# Designing a minibinder against ketohydroxyglutarate aldolase

An isoleucine on a loop of ketohydroxyglutarate aldolase from Alcaligenaceae marked this site, forming part of a hydrophobic patch bordered by charged side chains. A 69-residue minibinder was varied against it, each variant being built on the best design so far, the template. Nothing was measured experimentally: all structures and binding effects were computational predictions.

Target sequence: MSRIRLTVLLREDWRDRYPLVLEACRQAGLEVERELGAIGAIAGSIEEDRLAALSAVEGVSAVERERMNFTQPESPCGPGDGKQDDDKSTR

Starting binder: SPFSYTIEEMNDQLVDVLKSGMYTYRLLKIFIKRFKEKIKENADQDLTEYLETLKEAEEKLEELKKEMN

Predicted starting complex, target first:
Amino acid sequence: MSRIRLTVLLREDWRDRYPLVLEACRQAGLEVERELGAIGAIAGSIEEDRLAALSAVEGVSAVERERMNFTQPESPCGPGDGKQDDDKSTR
Amino acid sequence: SPFSYTIEEMNDQLVDVLKSGMYTYRLLKIFIKRFKEKIKENADQDLTEYLETLKEAEEKLEELKKEMN
Repeated sequence: MSRIRLTVLLREDWRDRYPLVLEACRQAGLEVERELGAIGAIAGSIEEDRLAALSAVEGVSAVERERMNFTQPESPCGPGDGKQDDDKSTR
Repeated sequence: SPFSYTIEEMNDQLVDVLKSGMYTYRLLKIFIKRFKEKIKENADQDLTEYLETLKEAEEKLEELKKEMN
């Protein structure tokens, strides 16, 4: 099984119930890393095969998998072997 | 209310998110939208710090947008 990092976004009309959704997400298998209550979001990680259960939690609007859009981590070995510039994704 | 956040608390969370670098385009866009709303609600105070944080967040959002193109 593989773990993935993601952000859970709550429905706007559920943000007053943030603690309830947070606990439901934990019960679905979410390991919480950062509580972003001011915007109704939860950052964390989960086993990939539990992703469907997490997405089904009442009050969850979206689940966004983390993609590294910046070079924020220090030399994590990613720069050396990550990108082959054979762009086939637009076909 | 226990689920209400002050503008200062919201600013602190946004700064923390920006420093961490661990955010998506959609997360940052939502944060910026909500922070702008909070700023409007607090127009009767000195907003200098919050407007500076907002500017930084908007610059990061624009950087993300360019990477998507």

At the outset, the binder's first helix lay along target R34, L36 and A38. Its second helix covered target T7, L9 and I39, with salt bridges to target E12 and E64, and its N-terminal loop reached target D16 and P19.

Variant 1. I30L altered a second-helix isoleucine that rested against target L9. Computed binding was essentially unchanged, and the template was kept. The leucine only grazed target I39, so rearranging the branches of this side chain apparently offered no advantage here.

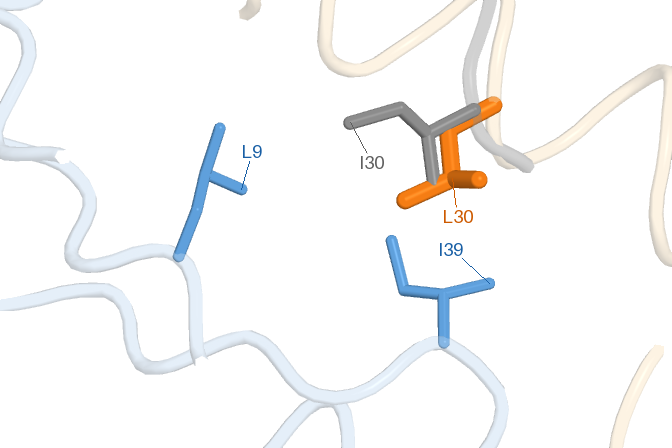
I30L near target L9 and I39, with the old side chain in gray, the new one in orange and target residues in blue. The close-ups each come from a single predicted structure, whose polar contacts are dashed; only those that persist from model to model count as bonds in the text.

Variant 2. L27R+R34K replaced a leucine lying on target T7 and I39, and an arginine that paired with target E12 and hydrogen-bonded to the I39 backbone. The pair was predicted to destabilize the complex and was dropped. No reliable pose emerged. A charge in the hydrophobic patch could have been responsible, as could lysine's more limited hydrogen bonding.

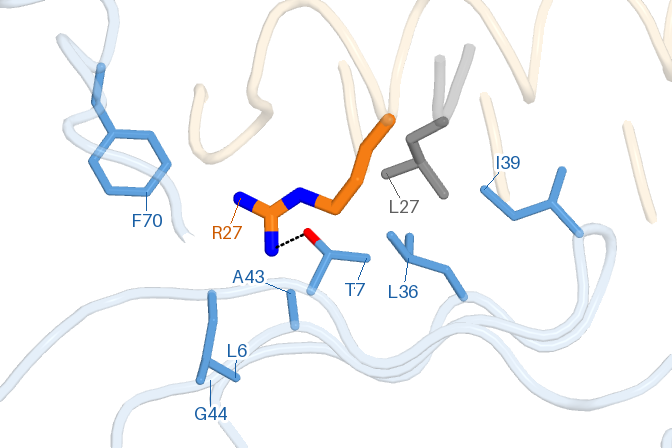
L27R among target T7, L36, I39 and A43.

Variant 3. Y23M changed a binder loop residue with no persistent target contact. Computed binding stayed about level, leaving the template as it was. The methionine brushed target L36 and binder T24 met target E66, but binder V17 left target L36 and binder R26 left target L9. These changes may have cancelled out.

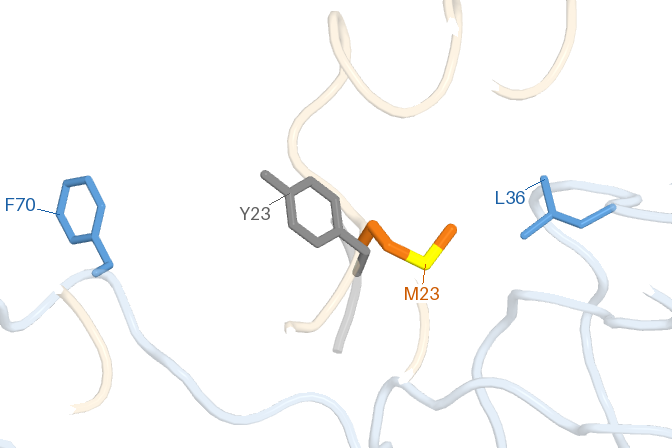
Y23M with target L36 and F70.

Variant 4. L27A shortened the leucine that contacted target T7 and I39. Computed binding went up, and this became the template. The binder shifted, placing A27 against target L9, from which binder R26 and I30 drew back. On the first helix, M10 reached target I39, and Q13 gained hydrogen bonds to the backbone of target G37 and I39. The smaller side chain probably let that helix settle against the target loop.

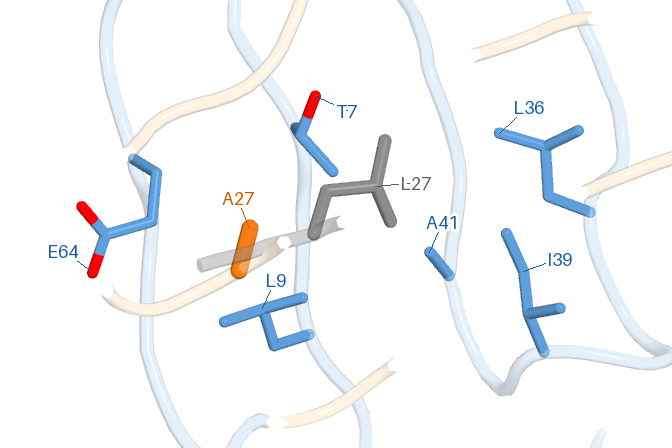
L27A with target T7, L9, I39 and A41.

Variant 5. E9L replaced a first-helix glutamate that only skimmed target A38. The mutation was predicted to stabilize the complex and was carried forward. The leucine packed against A38, plausibly because an alanine methyl group suits a nonpolar neighbour better than a carboxylate. Elsewhere, binder F3 touched target Y18 and binder R26 formed its salt bridge with target E64.

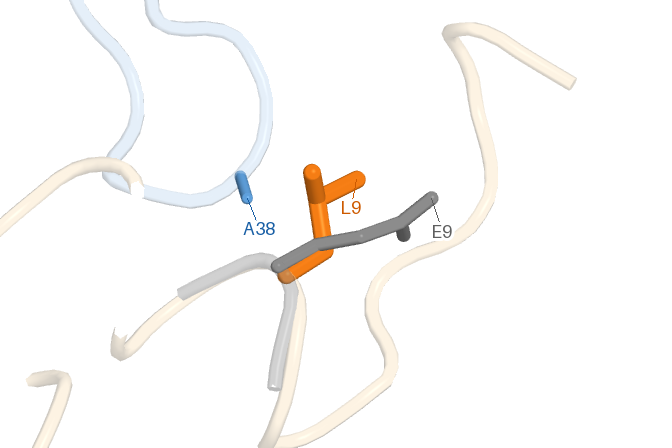
E9L beside target A38.

Variant 6. I30L+E67R changed two residues with marginal contacts, binder I30 to target L9 and binder E67 to target F70. Computed binding rose, and both mutations entered the template. Binder L30 now sat against target L9, while the new arginine found no lasting partner and binder F3 lost target Y18. Leucine had made little difference in variant 1, so it may have fitted better after L27A, but its effect could not be separated from the charge reversal.

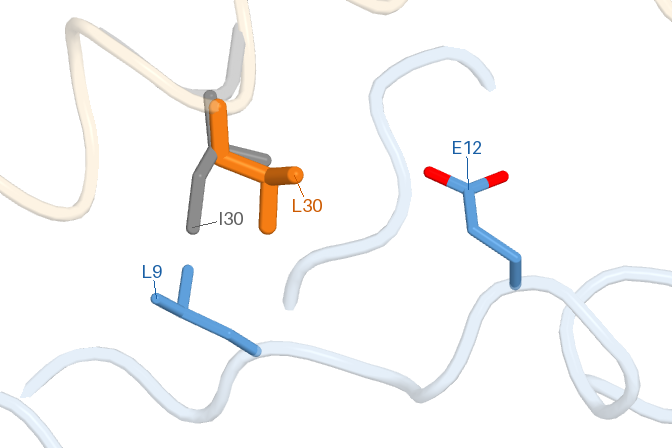
I30L with target L9 and E12.

Variant 7. L9Q+M10V altered two binder residues that covered target A38, the methionine also touching I39. Computed binding went down, and neither was retained. In a shifted pose, the glutamine had no stable contact, the valine reached only A38, and binder Q13 lost its hold on target I39. Reduced nonpolar cover of this loop seemingly outweighed new contacts made by binder T24, R26 and L30.

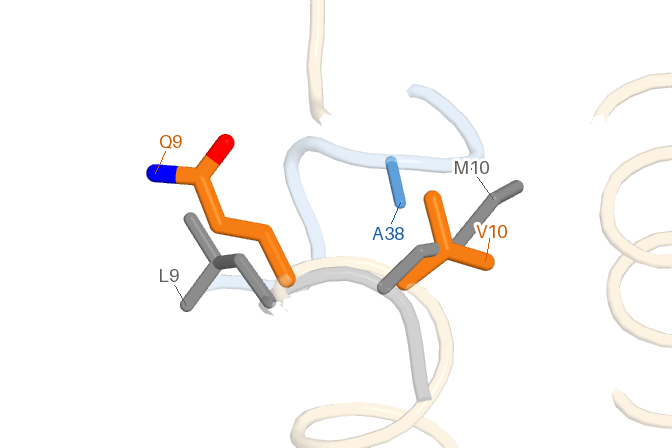
L9Q+M10V at target A38, with the old binder superimposed on the new pose.

Variant 8. L30A+R34A truncated the leucine on target L9 and the arginine that bridged to target E12 and hydrogen-bonded to the backbone of target L10, I39 and G40. This was predicted to destabilize the complex severely, so the template stood. Binder A30 lost contact, and A34 hardly reached target R15. Removing the arginine's polar network was probably costly, although the lost leucine packing may have contributed too.

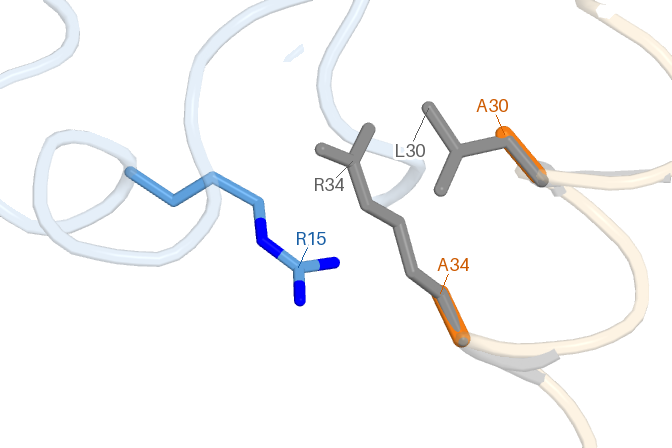
L30A+R34A near target R15, with the old binder superimposed on the new pose.

Variant 9. G21I added a branched side chain to a binder loop glycine that lightly touched target F70. Computed binding fell sharply, and the variant was discarded. It could not be placed on the target with confidence, so contacts gave no explanation. Isoleucine may have lacked room, or disfavored a backbone conformation open to glycine.

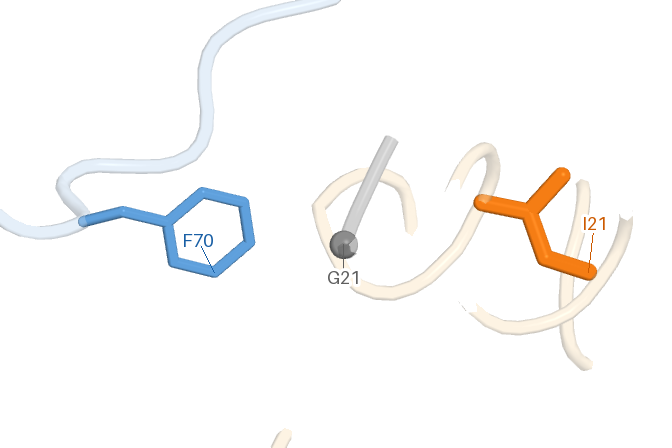
G21I near target F70, with the variant superimposed on the earlier design's pose.

Variant 10. R26Y exchanged the arginine salt-bridged to target E64 for an aromatic residue. A large drop in computed binding followed, and the arginine stayed. The tyrosine lay on target L9, binder L30 lost that contact, and binder R34 lost its hydrogen bond to target G40. The ring likely disturbed its neighbours in addition to forfeiting the charge pair.

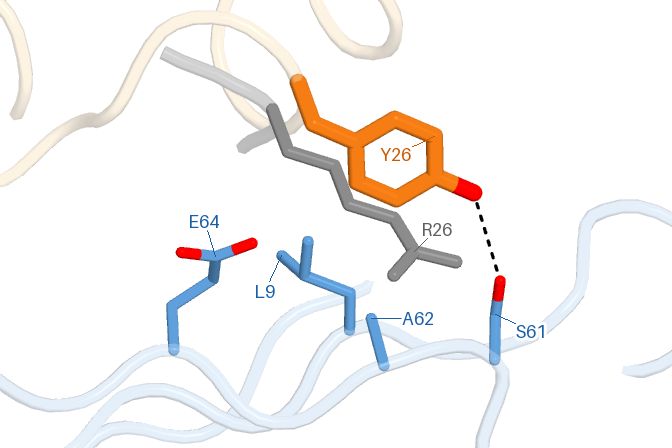
R26Y with target L9, S61, A62 and E64.

Variant 11. F3Y+N69Q changed a phenylalanine resting on target D16 and P19, and the binder's last residue, which had no regular partner. Together they were predicted to stabilize the complex, and both were adopted. The tyrosine kept the same neighbours, the glutamine remained free, and binder S20 gained a hydrogen bond to target R34. Contacts at the mutated positions did not explain the gain.

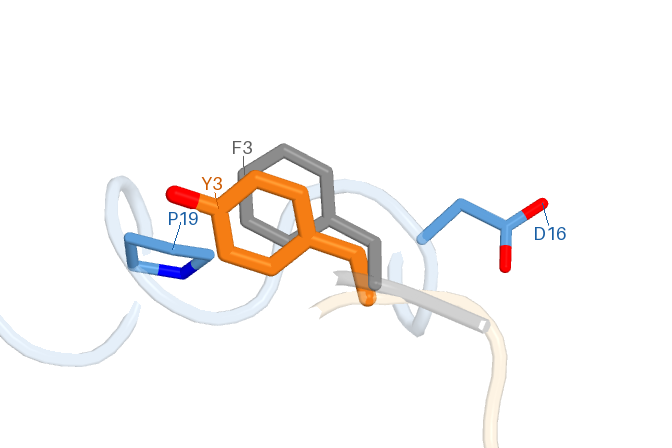
F3Y with target D16 and P19.

Variant 12. Y3M+V17R replaced that tyrosine on target D16 and P19, along with a first-helix valine touching target L36. Computed binding went up, making this the template. The methionine preserved the tyrosine's contacts. The arginine still lay on L36 and also formed a salt bridge with target E66, though it approached the like charge of target R34, whose bond to binder S20 disappeared. A long aliphatic stem with a charged tip may have suited this border of the patch, but neither mutation was tried alone.

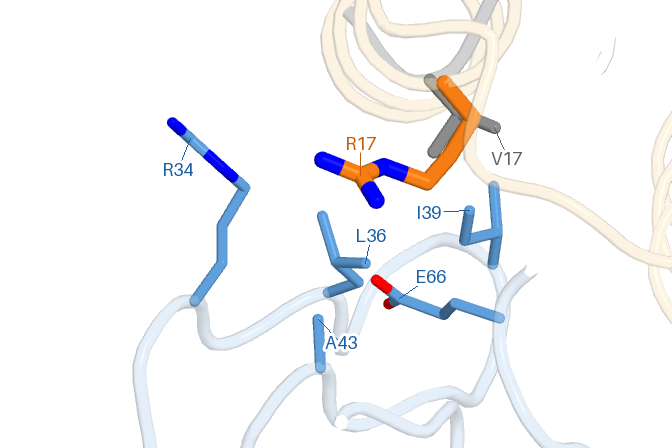
V17R with target R34, L36 and E66.

Variant 13. L64M altered a third-helix leucine that leaned on target N69. The prediction hardly moved, and the template was retained. The methionine made only a glancing contact with N69, and binder R17 lost its bridge to target E66, suggesting that this bridge was not essential.

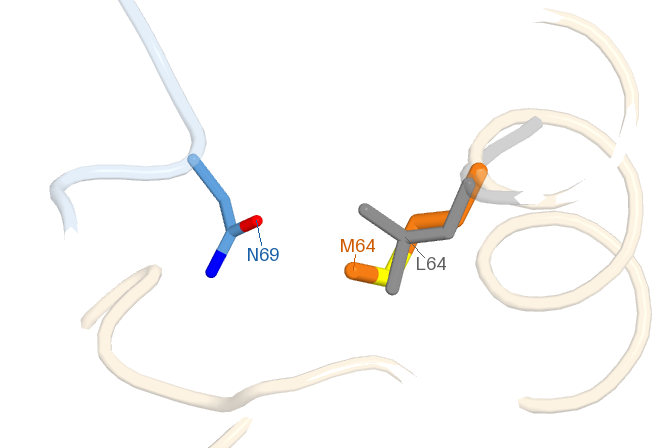
L64M beside target N69.

Variant 14. Q45M+L64M combined the same replacement of the leucine on target N69 with a change to a loop glutamine lacking consistent contacts. Computed binding was about the same, and neither was taken forward. Neither methionine engaged the target steadily, so packing from binder position 64 seemed to matter little.

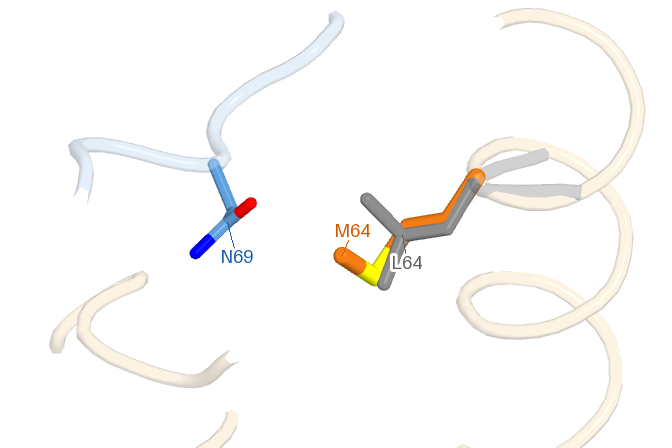
L64M, in the double variant, with target N69.

Variant 15. P2A+R67E replaced a binder proline that grazed target D16 and restored glutamate where the binder's arginine had no steady partner. The pair was predicted to destabilize the complex strongly and was rejected. The pose moved, yet contacts at both positions were unchanged and left the result unexplained. A more flexible N-terminus or longer-range electrostatics could have contributed.

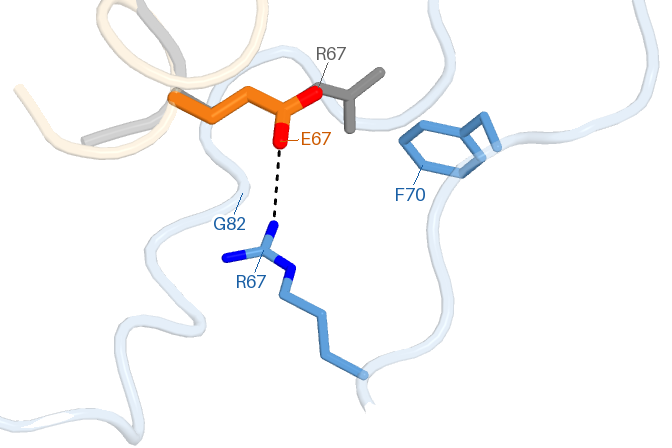
Binder R67E with target R67, F70 and G82, the old binder superimposed on the new pose.

Variant 16. L9E+K60R returned the leucine on target A38 to glutamate and changed a third-helix lysine with no sustained contact. Computed binding went down steeply, so the template remained. Neither new residue held the target, and the binder shifted. Its M10 lost target I39, while its Q13 lost packing on target A38 and the hydrogen bond to I39. New contacts from binder R17, M22 and R26 did not compensate. Variant 5 pointed to L9E as the likelier cause.

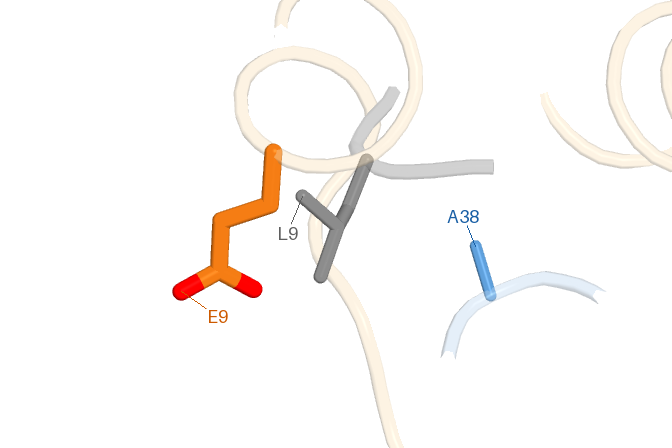
L9E beside target A38.

The best design was variant 12, which differed from the start by F3M+E9L+V17R+L27A+I30L+E67R+N69Q. Its computed binding was far better than that of the starting binder, and its interface was predicted with confidence.

Final binder: SPMSYTIELMNDQLVDRLKSGMYTYRALKLFIKRFKEKIKENADQDLTEYLETLKEAEEKLEELKKRMQ

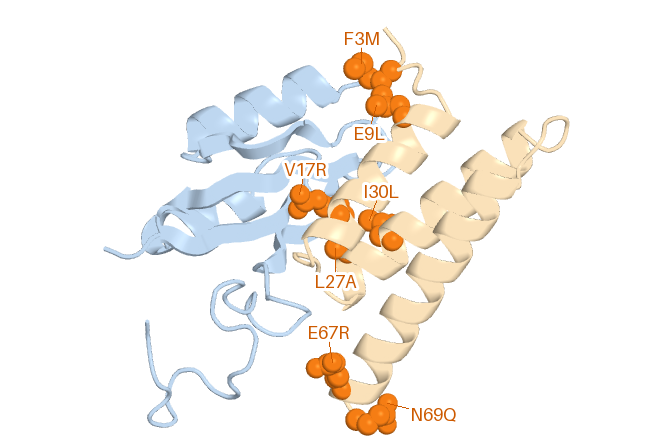
The final complex, with the target in pale blue, the binder in pale orange and side chains that differ from the start as orange spheres.

Overall, the predictions favored close cover of target L36 through I39. That meant nonpolar side chains at binder positions 9 and 10, and a glutamine at 13 to hydrogen-bond to the target backbone. On the binder's second helix, they favored a small residue at 27, with L30 and F31 lying over target L9. Binder arginines flanked this patch, R26 pairing with target E64 and R34 engaging target E12 and nearby backbone. Binder R17 and R67 also appeared in favored designs, though each arrived with another mutation, while methionine at binder position 23 or 64 made little difference.

The predictions argued most directly against isoleucine in place of binder G21, tyrosine in place of binder R26, and glutamate facing target A38. Paired mutations also cautioned against placing a charge at binder position 27, shortening binder M10, stripping the side chains from binder L30 and R34, or combining the loss of binder P2 with an acid at position 67.